Interviewer: How does a nanobody grip a surface that mixes greasy helical patches with amides and acidic loops? The target is an Erwinia lysozyme inhibitor of the LprI family.

Target: MKLSFTLLATIGMFFSCNSLASDLNITENSEVLDCISKYGEENAECFSNLNEKTERKLILSFDSKLTQISNFDYEKWWMGSQEQKEDMISSFKKNQNEWKIYRNDYCQIASTAAENTHSYAGSMLSCIINMNKKRIDEINMINP

Starting nanobody: EVQLVESGGGLVQAGGSLRLSCVASGIILSIPLLAWYRQPPGNERDWVATIEIGSTNYADSVKGRFTVSRDNAKNTLYLQMNSLEPEDTATYYCWDLINNIWGQGTLVTVSS

This is the structural model for those sequences.
Amino acid sequence: MKLSFTLLATIGMFFSCNSLASDLNITENSEVLDCISKYGEENAECFSNLNEKTERKLILSFDSKLTQISNFDYEKWWMGSQEQKEDMISSFKKNQNEWKIYRNDYCQIASTAAENTHSYAGSMLSCIINMNKKRIDEINMINP
Amino acid sequence: EVQLVESGGGLVQAGGSLRLSCVASGIILSIPLLAWYRQPPGNERDWVATIEIGSTNYADSVKGRFTVSRDNAKNTLYLQMNSLEPEDTATYYCWDLINNIWGQGTLVTVSS
């Protein structure tokens, strides 16, 4: 009885599945899976509540950062000017709008395999939530 | 911003037909996931139909009677309702999942 083959296959499969799946799948989200397990893939209320929650967090993060920039004394920059600060504010607003378009397009690409299935709504919402979380981190890294 | 406006509701006799419209405005190059939901008086919203890029899906209670379609040139989602029953009485909403936007709804009343 060759114990080494059975043990190696079990250990390898267990570690590989857990690590790779959680890190690489933008279209999977545990909160969305919980909605689906409780209410089915066609439930609007649970999905709408999750979408509102993630979008609200993104909006708050953007507005908080915009306020921080607006209140920043630009004279603390080496060669700072009022115009440079105003350009930063307007560029940040434009960037956020362009990013939302990018996110929606990205999530449509990532959800291609789920097209024409009952899983499409969950795939799209999972991607949107995960992308919003990453964007909040990016916004927090901007410092005037 | 995306805005959705439903229209076409009204009073109709059982066995009759209605066509609902949902007109989208704002940034509308593509809305890949649109759905119809309905809320019967005193109840929660129920799923009716979904239109995706290449397919449509229907709740069992409306299959064969309701047809969803879209006209991308007009940014309009349609719900054709045939063989209406009193149980179809509800406020009908369209929903954009991606932007999480609901229309205001259009009331359909089916009398016996």

Designer: Initially, CDR3 lies against the target's helices, CDR1 meets target Gln108 and Tyr120, and CDR2 reaches the loop around target Asn116. Numbering is sequential along each chain. Every structure and binding change here is computed, not measured.

Interviewer: With tyrosine in place of Leu97 and aspartate in place of Asn100, both in CDR3, binding stays about equal. True or false?

Designer: False; predicted binding is worse. Binder Leu97 touched target Ala121, and binder Asn100 hydrogen-bonded to target Ser48. The variant has no reliable docking position, and neither mutation can be blamed alone.

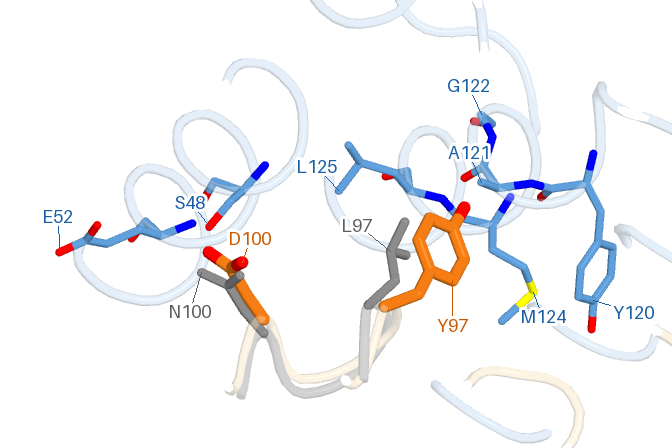
Tyrosine in place of Leu97 and aspartate in place of Asn100, overlaid on the earlier pose, with old side chains gray, new ones orange and target residues, including Ser48 and Ala121, blue. Each close-up shows one of several predicted models, with close polar atoms joined by dashes; the text goes by what most predictions agree on, which may be fewer bonds.

Interviewer: Does leucine in place of Ile98, in CDR3, destabilize the association?

Designer: Yes, the modelled association is less stable. Isoleucine rested against target Asn104 and Met124. Its branching near the backbone may suit that spot, but the variant's placement is too uncertain to tell.

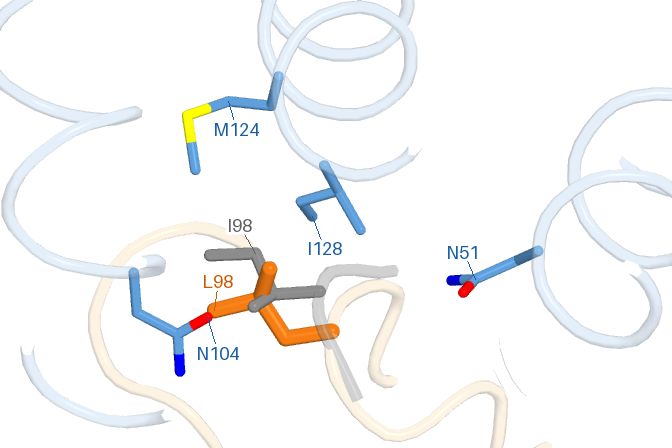
Leucine in place of Ile98, with target Asn104, Met124 and Ile128.

Interviewer: I might order glutamine in place of Glu52, in CDR2. Better or worse?

Designer: Better, by prediction, so it becomes the baseline. Glutamine keeps the contact with target Tyr120 and the hydrogen bond to target Asn116's backbone, adding one to neighbouring Thr117's backbone. Unlike glutamate, it readily donates hydrogen bonds, which probably suits this loop.

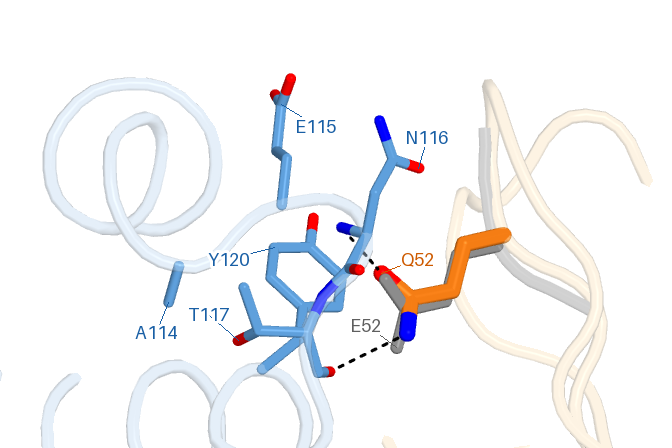
Glutamine in place of Glu52, with target Asn116, Thr117 and Tyr120.

Interviewer: Is binding worse with tyrosine in place of Pro32, in CDR1, and arginine in place of Gly54, in CDR2?

Designer: No, it is predicted to improve, and both carry forward. Proline touched target Gln108; tyrosine also reaches target Asn104 and Met124, and hydrogen-bonds to target Asp105 and, through its backbone, Tyr120. Position 54 trades a backbone hydrogen bond with target Asn116 for a salt bridge with target Glu115. Either mutation could contribute.

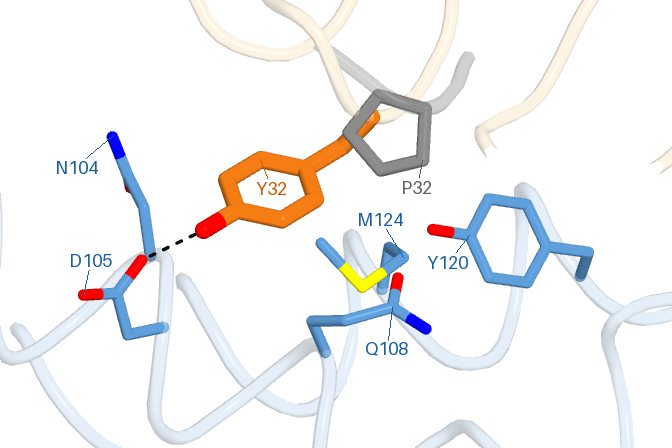
Tyrosine in place of Pro32, with target Asp105, Gln108 and Tyr120.

Interviewer: Lysine in place of Ile31, in CDR1, binds about like the baseline. True?

Designer: False; computed binding improves, and lysine stays. Isoleucine had no lasting contact, and lysine only grazes target Asp105. Charge attraction may help, but the contacts explain little.

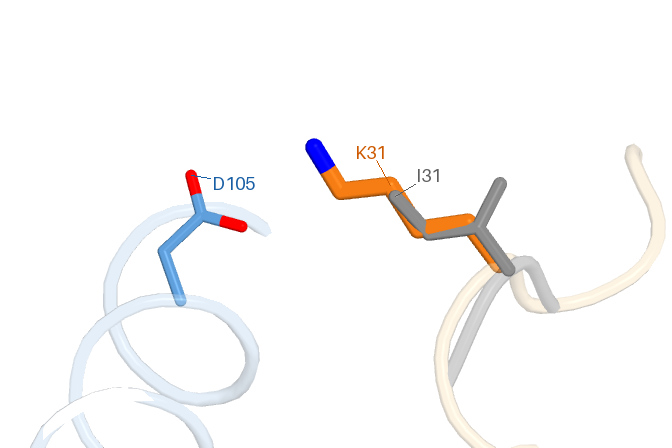
Lysine in place of Ile31, with target Asp105.

Interviewer: Does glycine in place of Arg54 make the complex less stable?

Designer: Yes, far less stable in the prediction. The salt bridge to target Glu115 disappears and nothing steady replaces it. This isolates arginine's contribution and suggests that the charge pairing matters.

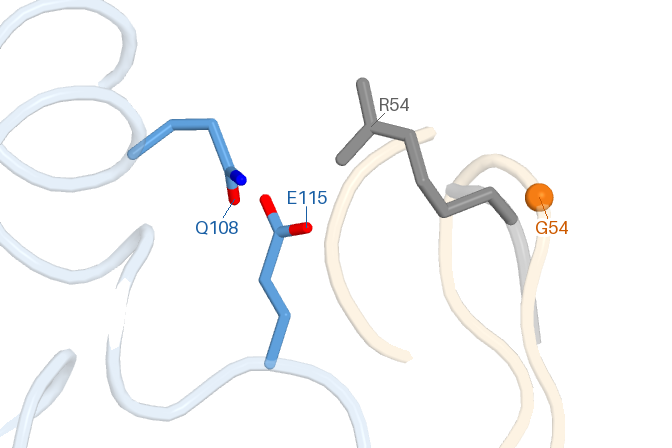
Glycine in place of Arg54, with target Gln108 and Glu115.

Interviewer: Would ordering isoleucine in place of Arg54 with leucine in place of Ile98 get me better or worse binding?

Designer: Worse; expected binding drops. Binder Ile54 touches target Glu115 and makes a backbone hydrogen bond, but cannot pair charges. Leucine merely brushes target Asn104, Met124 and Ile128, where isoleucine nestled, and binder Tyr32 loses target Asn104 and Asp105. The mutations' shares are unclear.

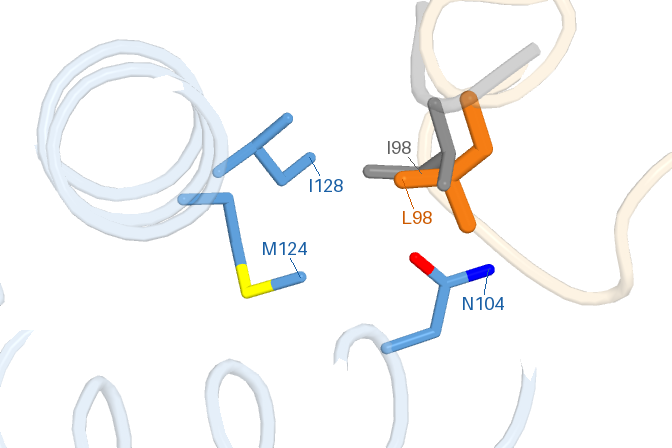
Leucine in place of Ile98, with target Asn104, Met124 and Ile128.

Interviewer: Is arginine in place of Tyr32 worse than the baseline?

Designer: Yes, predicted binding is worse. Arginine forms a salt bridge with target Glu115 and touches target Gln108 and Tyr120, but gives up target Asn104, Asp105 and Met124. Another charge pair apparently cannot replace the ring.

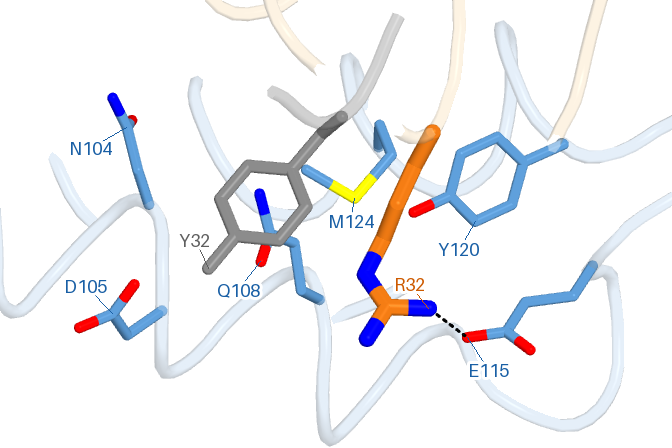
Arginine in place of Tyr32, with target Gln108, Glu115 and Tyr120.

Interviewer: Lysine in place of Arg54 leaves binding about equal. True or false?

Designer: False; modelled binding weakens. Lysine misses target Glu115 and only skims target Asn116, while binder Tyr32 loses its backbone bond to target Tyr120. Positive charge alone seems insufficient; arginine's longer reach and forked tip probably matter.

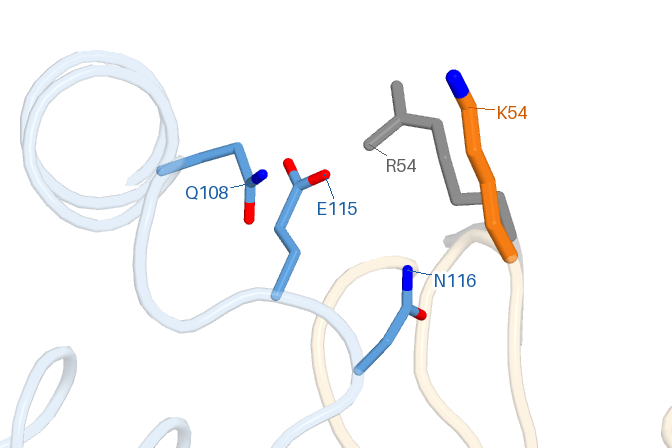
Lysine in place of Arg54, with target Glu115 and Asn116.

Interviewer: Does arginine in place of Lys31 loosen the association?

Designer: Yes, the predicted loss is large. Arginine gains hydrogen bonds to target Gln108, while binder Tyr32 parts from target Asn104 and Asp105. CDR1 may shift unfavorably, though these contacts don't account for so large a drop.

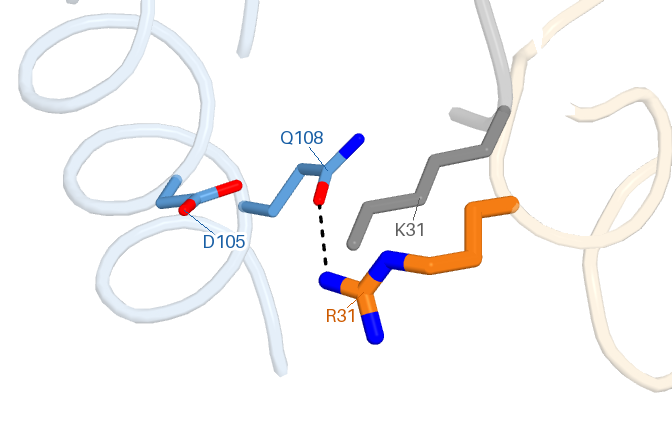
Arginine in place of Lys31, with target Asp105 and Gln108.

Interviewer: Suppose I order tyrosine in place of Ile98 and glutamate in place of Asn100. Better or worse?

Designer: Far worse, by prediction. Isoleucine sat against target Met124 and Ile128, and asparagine bonded to target Ser48's side chain and backbone. Extra bulk or charge might disrupt that fit, but there is no trustworthy pose to check.

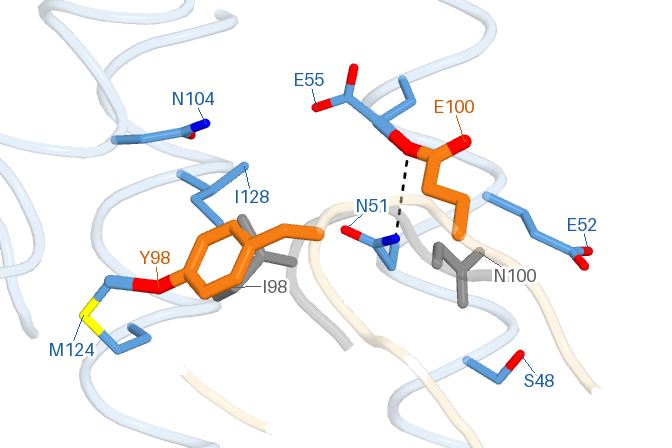
Tyrosine in place of Ile98 and glutamate in place of Asn100, with target Ser48, Met124 and Ile128.

Interviewer: Is binding worse with alanine in place of Ser55, in CDR2, and valine in place of Ile98?

Designer: No, computed binding is comparable, and the baseline stands. Alanine touches target Asn116 without serine's hydrogen bond. Valine keeps target Asn104 but loses Met124 and Ile128. It branches like isoleucine, which may explain the tolerance.

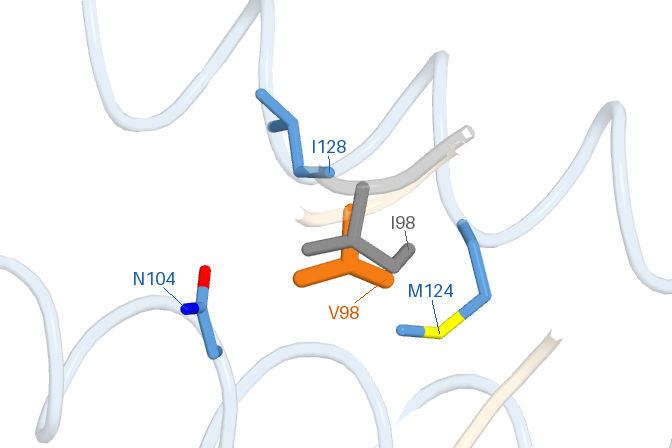
Valine in place of Ile98, with target Asn104, Met124 and Ile128.

Interviewer: Leucine in place of Tyr32 with serine in place of Asn100 roughly matches the baseline. True?

Designer: False; predicted binding is much worse. Leucine holds none of tyrosine's contacts, and serine touches target Asn51 but loses the hydrogen bonds to target Ser48. Either loss could be responsible.

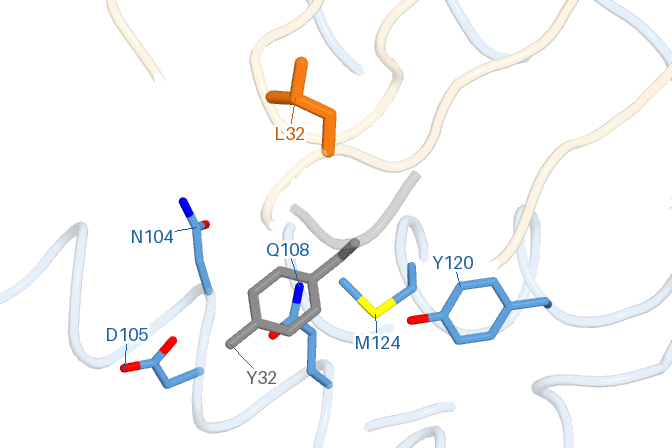
Leucine in place of Tyr32, with target Asp105, Gln108 and Tyr120.

Interviewer: Do glycine in place of Leu33, in CDR1, and arginine in place of Trp95, in CDR3, destabilize the complex?

Designer: Yes, severely, according to the prediction. Leucine covered target Tyr120 and Ala121, and tryptophan covered target Ala44, Phe47 and Ser48. Losing nonpolar packing is a plausible cause, though the variant cannot be placed reliably.

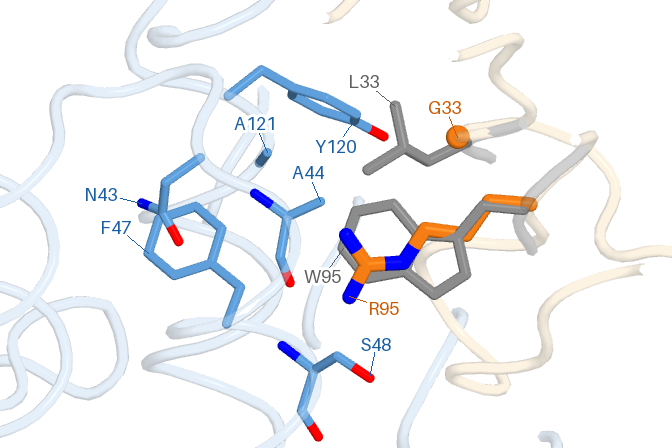
Glycine in place of Leu33 and arginine in place of Trp95, overlaid on the earlier pose, with target Ala44, Phe47 and Tyr120.

Interviewer: If I order just leucine in place of Tyr32, is it better or worse?

Designer: Much worse; expected binding falls sharply even with binder Asn100 retained. Leucine touches target Gln108 and Tyr120 but lacks tyrosine's hydrogen bonds, and the binder loses some contact with target Ser48. Hydrophobicity alone seems a poor substitute for the broad ring.

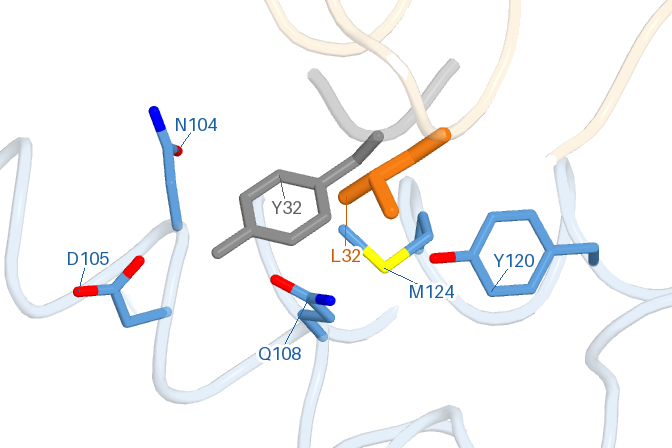
Leucine in place of Tyr32, with target Gln108, Tyr120 and Met124.

Interviewer: Is proline in place of Ile53, in CDR2, worse at binding?

Designer: No, it is predicted to be better and joins the baseline. Isoleucine touched target Gln108; proline lies against target Glu115 and Tyr120. Binder Gln52 regains its bond to target Thr117, and binder Leu33 reaches target Met124, although binder Tyr32 loses target Asn104 and Asp105. Proline may stiffen CDR2 in a suitable shape.

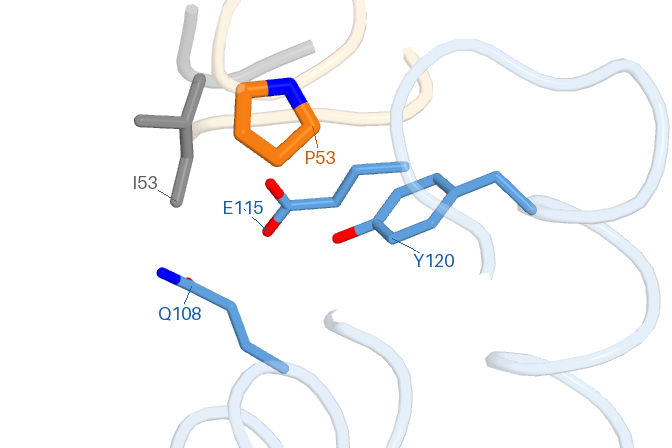
Proline in place of Ile53, with target Gln108, Glu115 and Tyr120.

Interviewer: Which design comes out best?

Designer: The one carrying Lys31, Tyr32, Gln52, Pro53 and Arg54. It is predicted to bind far better than the start, with a confidently modelled interface.

Final nanobody: EVQLVESGGGLVQAGGSLRLSCVASGIILSKYLLAWYRQPPGNERDWVATIQPRSTNYADSVKGRFTVSRDNAKNTLYLQMNSLEPEDTATYYCWDLINNIWGQGTLVTVSS

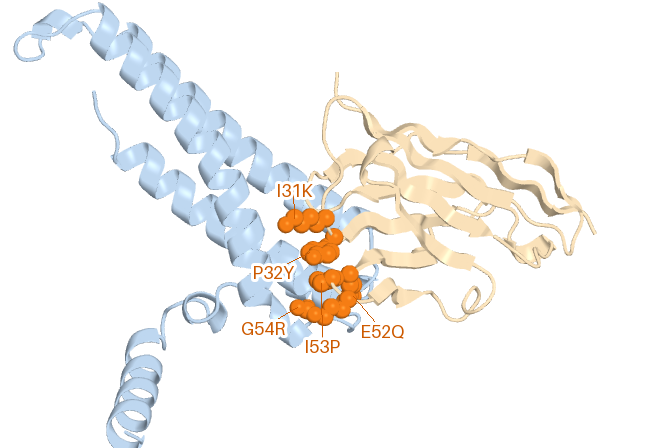
The final complex, with the target pale blue, the binder pale orange and side chains that differ from the start as orange spheres.

Interviewer: What does this target want from a binder?

Designer: The predictions favor a CDR2 fitted to the target loop from Glu115 to Thr117: glutamine at 52 for hydrogen bonds to its backbone, proline at 53 for packing, and arginine at 54 for the salt bridge. In CDR1 they favor lysine at 31 and tyrosine at 32, whose contact with target Gln108 persists while its bond to target Asp105 appears dispensable.

They also favor isoleucine at binder position 98, with valine apparently tolerated. Nonpolar Leu33 and Trp95 and hydrogen-bonding Asn100 look worth keeping in the binder, though that evidence comes from paired mutations. They argue against arginine or leucine at 32, and against assuming that similar side chains are interchangeable: arginine at 31, lysine at 54 and leucine at 98 each weaken predicted binding.